Design review: a 63-residue minibinder against a bacterial DUF5675 domain

The surface covered here is rich in positive charge, with lysines and arginines set around a few greasy side chains and a loop that exposes some of its backbone. It belongs to a DUF5675 domain-containing protein from Bacteria, and the chain shown may be one domain of it. Both the structures and the changes in binding described below are computed; nothing has been measured in the laboratory.

Target sequence: MKKMIIKRIEEIKDATIGVFSIFDELGDELLTGYTLEPEGPDTTVSNQDKRIPQGRYNAVWSYSPKFKRKLPLLFNEAVSKDRRILIHQGRYGSDTSGCIIIGSDLGKNGIFNSIKKFKEFLEVVKFDDFIVEIDNAGAI
Starting binder sequence: QRYIFKLNEIKQLDTVDRVEEARKKLGYEDVNFDADVDGNYFIEVESEEEGKEILEKLKKLYQ

Computed backbone of the complex, before any changes:
Amino acid sequence: MKKMIIKRIEEIKDATIGVFSIFDELGDELLTGYTLEPEGPDTTVSNQDKRIPQGRYNAVWSYSPKFKRKLPLLFNEAVSKDRRILIHQGRYGSDTSGCIIIGSDLGKNGIFNSIKKFKEFLEVVKFDDFIVEIDNAGAI
Amino acid sequence: QRYIFKLNEIKQLDTVDRVEEARKKLGYEDVNFDADVDGNYFIEVESEEEGKEILEKLKKLYQ
Repeated sequence: MKKMIIKRIEEIKDATIGVFSIFDELGDELLTGYTLEPEGPDTTVSNQDKRIPQGRYNAVWSYSPKFKRKLPLLFNEAVSKDRRILIHQGRYGSDTSGCIIIGSDLGKNGIFNSIKKFKEFLEVVKFDDFIVEIDNAGAI
Repeated sequence: QRYIFKLNEIKQLDTVDRVEEARKKLGYEDVNFDADVDGNYFIEVESEEEGKEILEKLKKLYQ
């Protein structure tokens, strides 16, 4: 099972910037990029405009009417599927649920080339289930 | 100095897959085609003239 590791490295106004890597089952790095999530502190509570807690998540595929496609849905024992934490494309901030935006580059207040990175991500994970590990690097 | 041109008037450009297909078909390898969290698509360029040209070519592709 592939593993996505997200290291949250910086808070900016209303957002958390991270870096991600995806590893195959042998531990070889397949893809890297940037993440954008809501600001801290970590919370299990929905609709607080806050990021999900650091830790280990299962990622399964769920249809999103908003995006008209299947997207990864994150959950664990503390954060249920009902919170609807998705990985998807975007530019600024995140929704009130705490979704994770991925992109190729960082800008002043957002993430750039999100569509390109999302397509690369889909080619790597191929709609298989995977593991997401989220780490608050340092005192973030 | 970035200029944003929204793509929402082009009804066919309503998914990541369709936007990426159009970008590749027209050869815009170095142009940022992107989306917001609400699934709205746009292009981002350093020149207003470039953005207008790209938007016109996209409209012509789906006329």

On the target, the basic residues are K66, K68, R69, R91, K116 and K119, the greasy ones include F67, I101, F112, I115 and F118, and the loop runs from H88 to S94. The starting binder meets them with its first helix, its second and third strands, and nearby loops. Binder D14 forms a salt bridge with K68, and D17 with R69 and K119. Binder D34 forms a salt bridge with R91, and its side chain also hydrogen-bonds to the backbone of N113, S114 and I115. Binder E44 pairs with R91 too, while V16, E20, A35 and Y41 lie against I115.

1. The first candidate carries the mutation Y41F. The binder with Y41F should bind the target less avidly than the best design so far, according to the prediction. Binder Y41 sits on strand 3 and packs against target I115. F41 has no dependable placement in the model, so its own contacts are unknown. Phenylalanine differs from tyrosine only in lacking the hydroxyl, which hints that this polar group matters, although the starting contacts do not show it at work. Y41 stays.

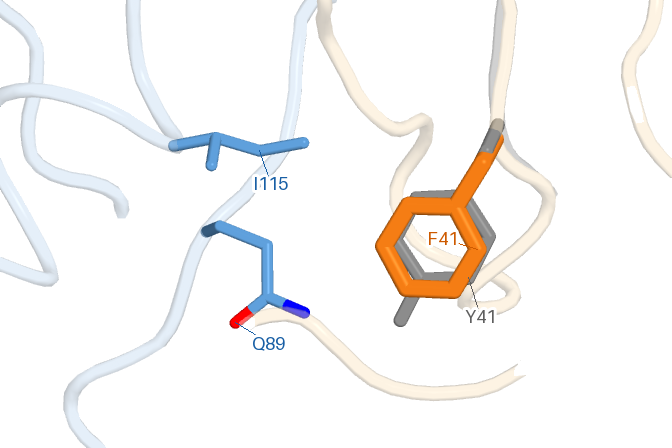
Close-up of Y41F with target residues Q89 and I115; the old side chain is gray, the new one orange and the target's residues blue. Each close-up shows one of several predicted models, with close polar atoms joined by dashes; only those that persist from model to model count as bonds in the text.

2. This candidate combines D34L + D36Y + F42S. Per the run, the trio appears to compromise binding, as a prediction. All three positions are on the binder's central strands. D34 holds R91 and the backbone of N113 to I115, F42 packs on R91, and D36 has only slight contact with Q89, G90 and R91. None of the replacements is placed reliably. Leucine cannot form a salt bridge, so the loss of charge at 34 probably contributes, but the three mutations are not separated. The best design so far is unchanged.

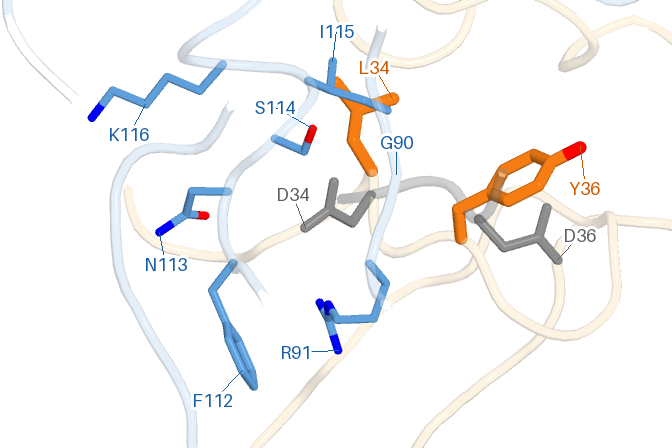
Close-up of D34L and D36Y, laid onto the earlier design's pose, with target residues G90, R91, F112, N113, S114, I115 and K116.

3. The next candidate carries Y41Q, at the strand 3 position that packs on target I115. Y41Q, when compared with the best design so far, produces looser predicted binding. Glutamine is polar but has no aromatic ring, and the model does not settle where it goes. The contacts therefore leave the reason open. Tyrosine is kept.

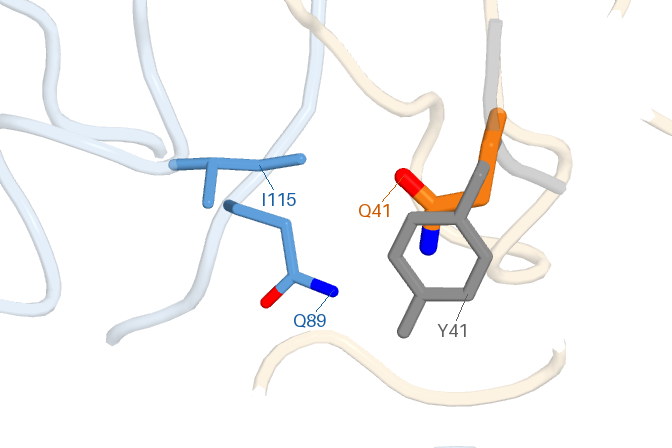
Close-up of Y41Q with target residues Q89 and I115.

4. This candidate combines R2W + D34T + D36Y. Introducing the three mutations into the binder decreases its predicted affinity for the target. R2, in a loop near the binder's start, packs on target F112. D34 is again the residue that pairs with R91 and bonds to the backbone of N113, S114 and I115. No new side chain has a trustworthy position. Threonine is polar but uncharged, so it cannot replace the salt bridge, which may be part of the loss; the shares of R2W and D36Y are unknown. None of the three is kept.

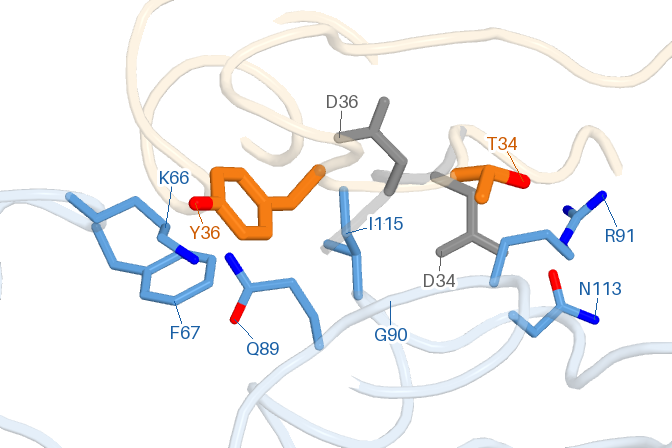
Close-up of D34T and D36Y, laid onto the earlier design's pose, with target residues K66, F67, Q89, G90, R91, N113 and I115.

5. This candidate carries N32D. N32D against the best design so far, on predicted binding: roughly a tie. Binder N32, in the loop before strand 2, has only light contact with target R91, F112 and N113. D32 gains a salt bridge with R91, and D34 now also packs on that arginine. R91 already has two acidic partners in D34 and E44, so a third may add little. The design keeps N32.

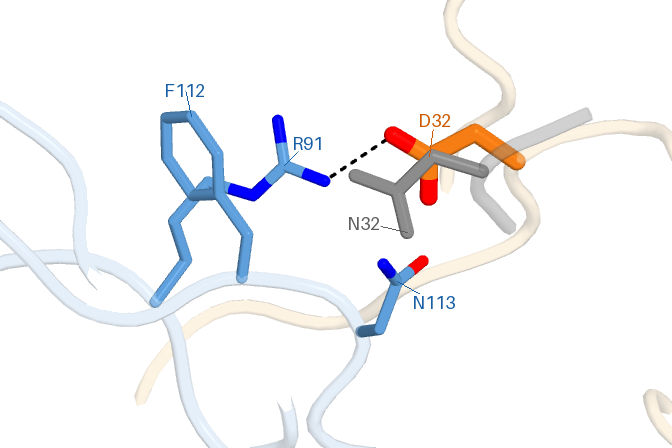
Close-up of N32D with target residues R91, F112 and N113.

6. This candidate carries A35V. The binder with A35V should bind less avidly than the best design so far, by prediction. A35, on strand 2, shares a backbone-to-backbone hydrogen bond with target R91 and packs on I115. The model does not place V35 with confidence. Valine is bulkier than alanine, and the extra size may not suit this spot. Alanine remains.

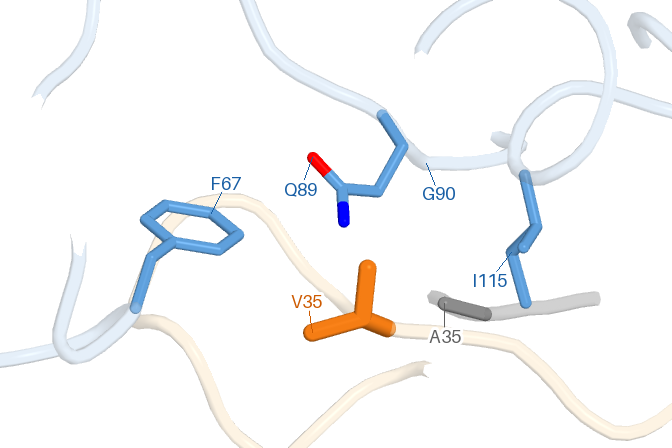
Close-up of A35V with target residues F67, Q89, G90 and I115.

7. This candidate combines V16F + V19A + F42Y. Per the run, the combination appears to compromise binding, again as a prediction. On helix 1, V16 packs on target Q89, I115 and K119, while V19 only grazes I115. F42, on strand 3, packs on R91. All three new side chains lack a reliable placement, so the contacts neither explain the loss nor show which mutation causes it. The earlier residues are retained.

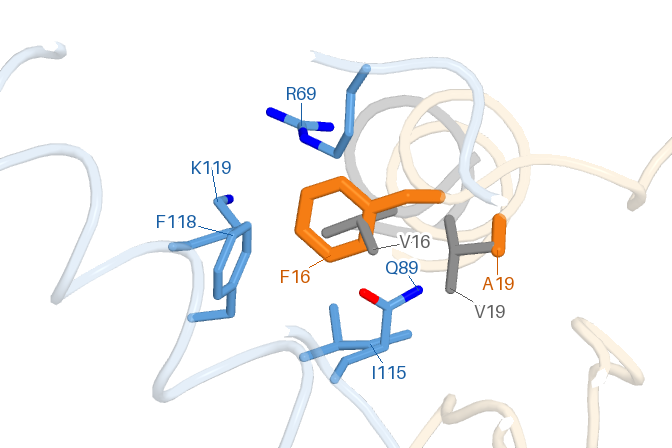
Close-up of V16F and V19A with target residues R69, Q89, I115, F118 and K119.

8. This candidate carries Y41E, again at the strand 3 position facing I115. Y41E, when compared with the best design so far, produces about equivalent predicted binding. E41 makes no steady contact with the target. Elsewhere, D14 loses its salt bridge with K68, and T15 and V16 lose their packing on K68 and K119. In exchange, N32 packs on F112 and V37 on F67, though binder R23 comes close to K116, which has the same charge. These gains may offset the losses, but the contacts do not prove it. Y41 is kept.

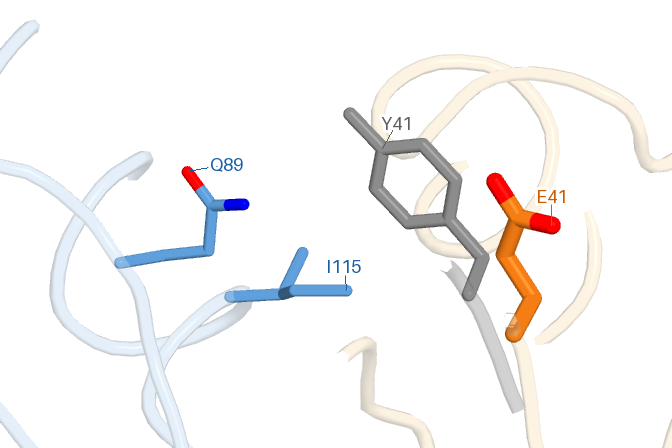
Close-up of Y41E with target residues Q89 and I115.

9. This candidate combines V16M + E20I + A35S + V37E. Introducing the four mutations into the binder increases its predicted affinity for the target. M16 still packs on I115 and K119 and adds F118, in place of Q89. I20 keeps K119 but not I115. S35 exchanges the backbone bond to R91 and the packing on I115 for a hydrogen bond to Q89. V37 had used its backbone to bond to K66 and had packed on H88 and I101; the E37 side chain instead hydrogen-bonds to the backbone of R91, Y92, G93 and S94. D17 loses its salt bridge with K119. The new polar contacts of E37 are a likely source of gain, but the mutations were made together and none can take the credit alone. All four are carried forward.

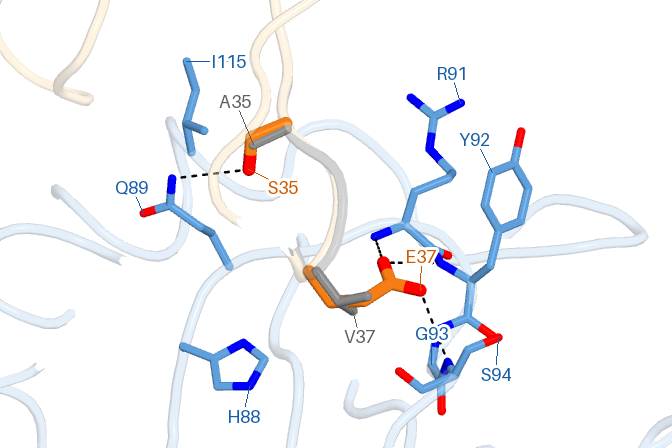
Close-up of V37E and A35S with target residues H88, Q89, R91, Y92, G93, S94 and I115.

10. This candidate carries Y41M. Y41M against the best design so far, on predicted binding: a large advantage to the best design so far. In the current model, binder Y41 hydrogen-bonds to target Q89. M41 has no dependable placement. Methionine has no hydroxyl to keep that bond, which may account for part of the loss. Tyrosine stays.

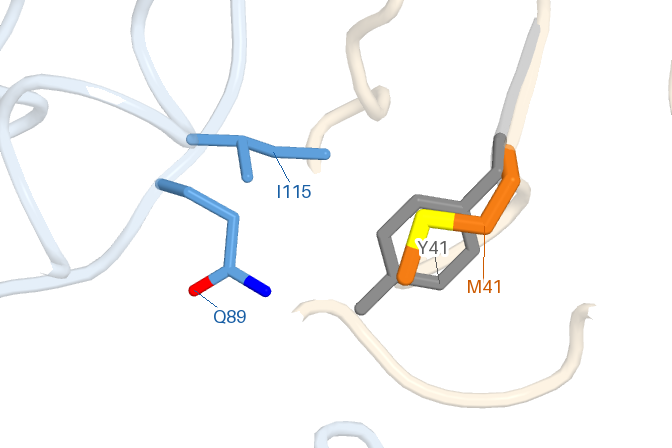
Close-up of Y41M with target residues Q89 and I115.

11. This candidate carries G39A. The binder with G39A should bind more avidly than the best design so far, as predicted. G39, at strand 3, only brushes target K66 and F67. A39 packs on F67. The likely reason is simple: alanine's methyl group gives the aromatic ring a small nonpolar partner. G39A is carried forward.

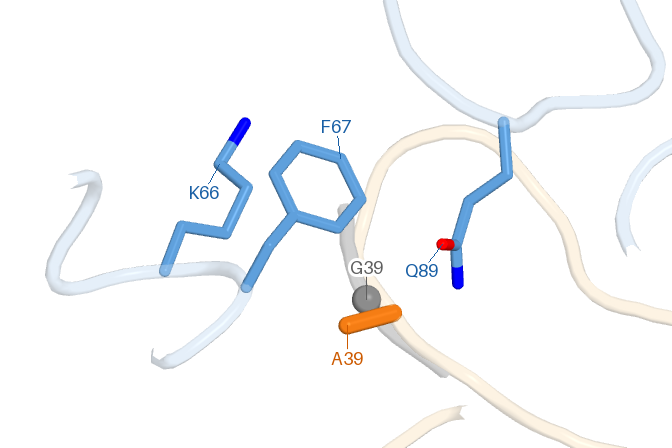
Close-up of G39A with target residues K66, F67 and Q89.

12. This candidate carries E37R. Per the run, E37R appears to compromise binding, by prediction. The E37 side chain hydrogen-bonds to the backbone of target R91 and Y92 and packs on Y92 and I101. R37 reaches the backbone of Y92 and S94 and packs on S94 and D95, giving up R91 and I101. A positive charge is probably less welcome than a negative one in a region that includes R91. Glutamate is kept.

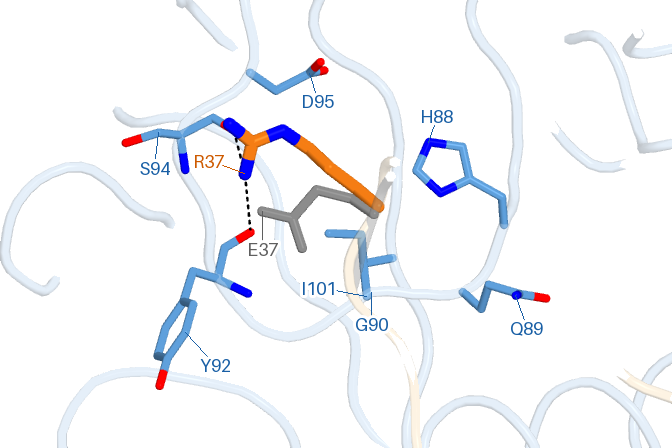
Close-up of E37R with target residues H88, Q89, G90, Y92, S94, D95 and I101.

13. This candidate combines D14V + M16Y + D17N + E37K. Together, when compared with the best design so far, they produce much looser predicted binding. D14 pairs with target K68, D17 with R69 and K119, M16 packs on I115, F118 and K119, and E37 bonds to the backbone of R91 and Y92. No replacement is placed reliably. The set removes three acids facing a basic surface, a plausible cause of the drop, though no single mutation can be blamed. All four are dropped.

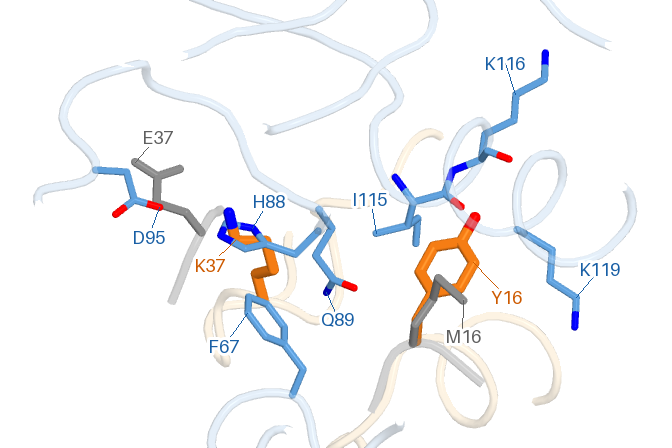
Close-up of E37K and M16Y, laid onto the earlier design's pose, with target residues F67, H88, Q89, D95, I115, K116 and K119.

14. This candidate combines R23F + F33Y + S47T. Introducing the three mutations into the binder increases its predicted affinity for the target. Y33, on strand 2, packs on target I115, which F33 only grazed. Positions 23 and 47 have no steady contact before or after. Nearby, S35 and Y41 also pack on I115, and M16 gains Q89 but loses K119. Fuller cover of the greasy I115 may explain the gain, but the mutations are not separated. All three are carried forward.

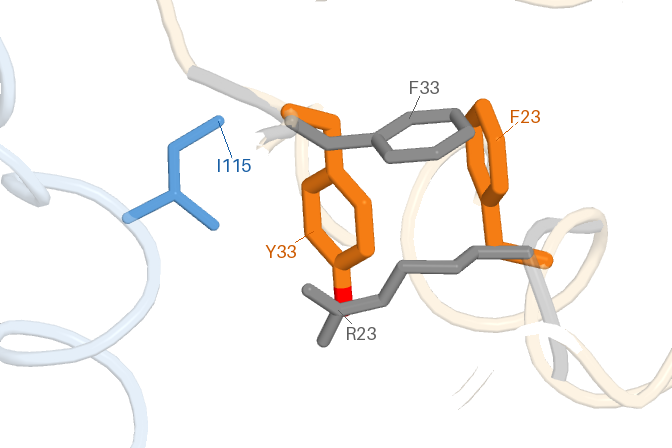
Close-up of F33Y and R23F with target residue I115.

15. This candidate carries Y28L. Y28L against the best design so far, on predicted binding: advantage to the variant. Binder residue 28 lies in the loop after helix 1 and has no steady target contact as either tyrosine or leucine. The changes are nearby: the backbones of E29 and V31 each hydrogen-bond to target K116, and Y33 packs on it. The benefit therefore looks indirect, though why leucine brings it about is unclear. Y28L is carried forward.

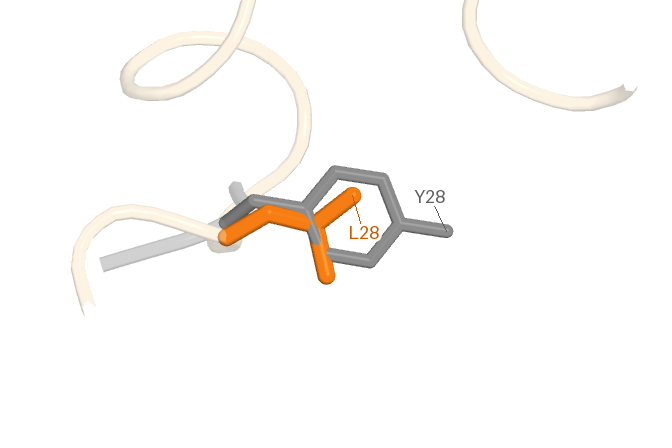
Close-up of Y28L, with no target residue close enough to be drawn.

16. This candidate carries D34N. The binder with D34N should bind far less avidly than the best design so far, as predicted. D34 forms a salt bridge with target R91, and its side chain bonds to the backbone of N113, S114 and I115. N34 bonds instead to the backbone of G90 and I111 and merely packs on R91. D17 regains K119, but E37 loses its bond to the backbone of R91. Asparagine is close to aspartate in size but carries no charge, so the lost salt bridge is a likely cause. D34 is kept.

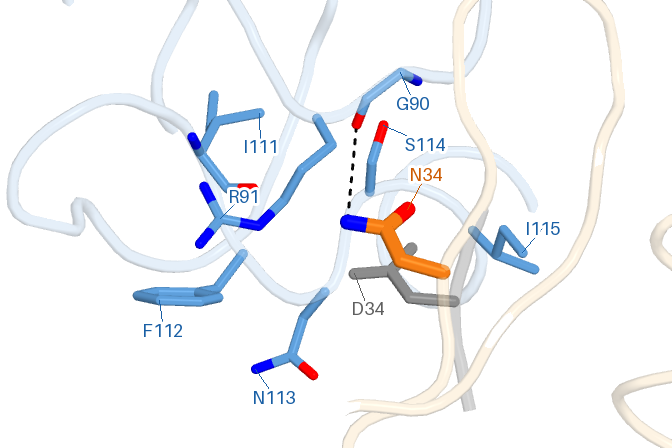
Close-up of D34N with target residues G90, R91, I111, F112, N113, S114 and I115.

The overall best is the design reached with Y28L, predicted to bind far better than the starting binder. It carries V16M, E20I, R23F, Y28L, F33Y, A35S, V37E, G39A and S47T.

Final binder sequence: QRYIFKLNEIKQLDTMDRVIEAFKKLGLEDVNYDSDEDANYFIEVETEEEGKEILEKLKKLYQ

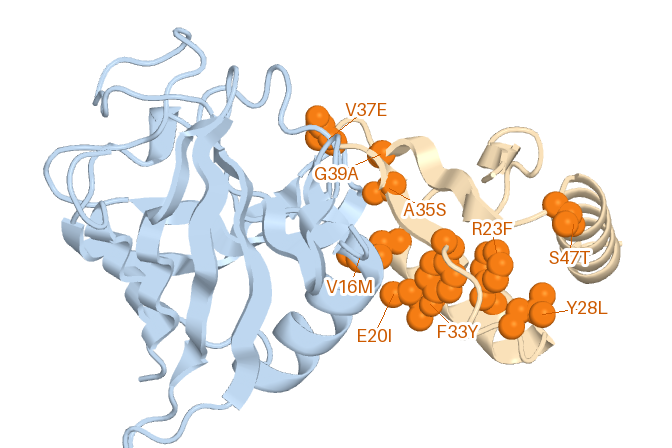
The whole final complex, with the target pale blue, the binder pale orange and the side chains that differ from the start shown as orange spheres.

What this target wants, as far as the predictions favor anything, is acid opposite its basic residues and modest, well-matched packing around I115. Position 34 is the clearest case: keep aspartate, since asparagine alone is predicted to be far worse, and leucine and threonine both appear in losing combinations. Position 37 favors glutamate, which reaches the loop backbone; arginine alone weakens predicted binding, and lysine falls within a losing set. Aspartates at 14 and 17 suit K68 and R69, though their loss was tried only alongside other changes. E44 also pairs with R91 but was never varied, and an extra acid at 32 brings no clear gain.

Around I115, tyrosine is the safest choice at 41. Phenylalanine, glutamine and methionine all lose, while glutamate roughly ties in the starting design, so no simple rule of size or polarity covers the position. Position 35 favors a small residue: valine loses, and serine belongs to a winning set. Methionine at 16, isoleucine at 20 and tyrosine at 33 also come from winning sets, so their separate worth is unproven. Alanine at 39, against F67, and leucine at 28, acting from outside the contact surface, each improve the prediction alone.

The predictions advise against removing acids that face lysine or arginine, placing positive charge at 37, or adding bulk at 35. Aromatic residues at 16, tyrosine at 36, and changes to R2 or F42 appear only in losing combinations, so they call for caution and for testing one at a time.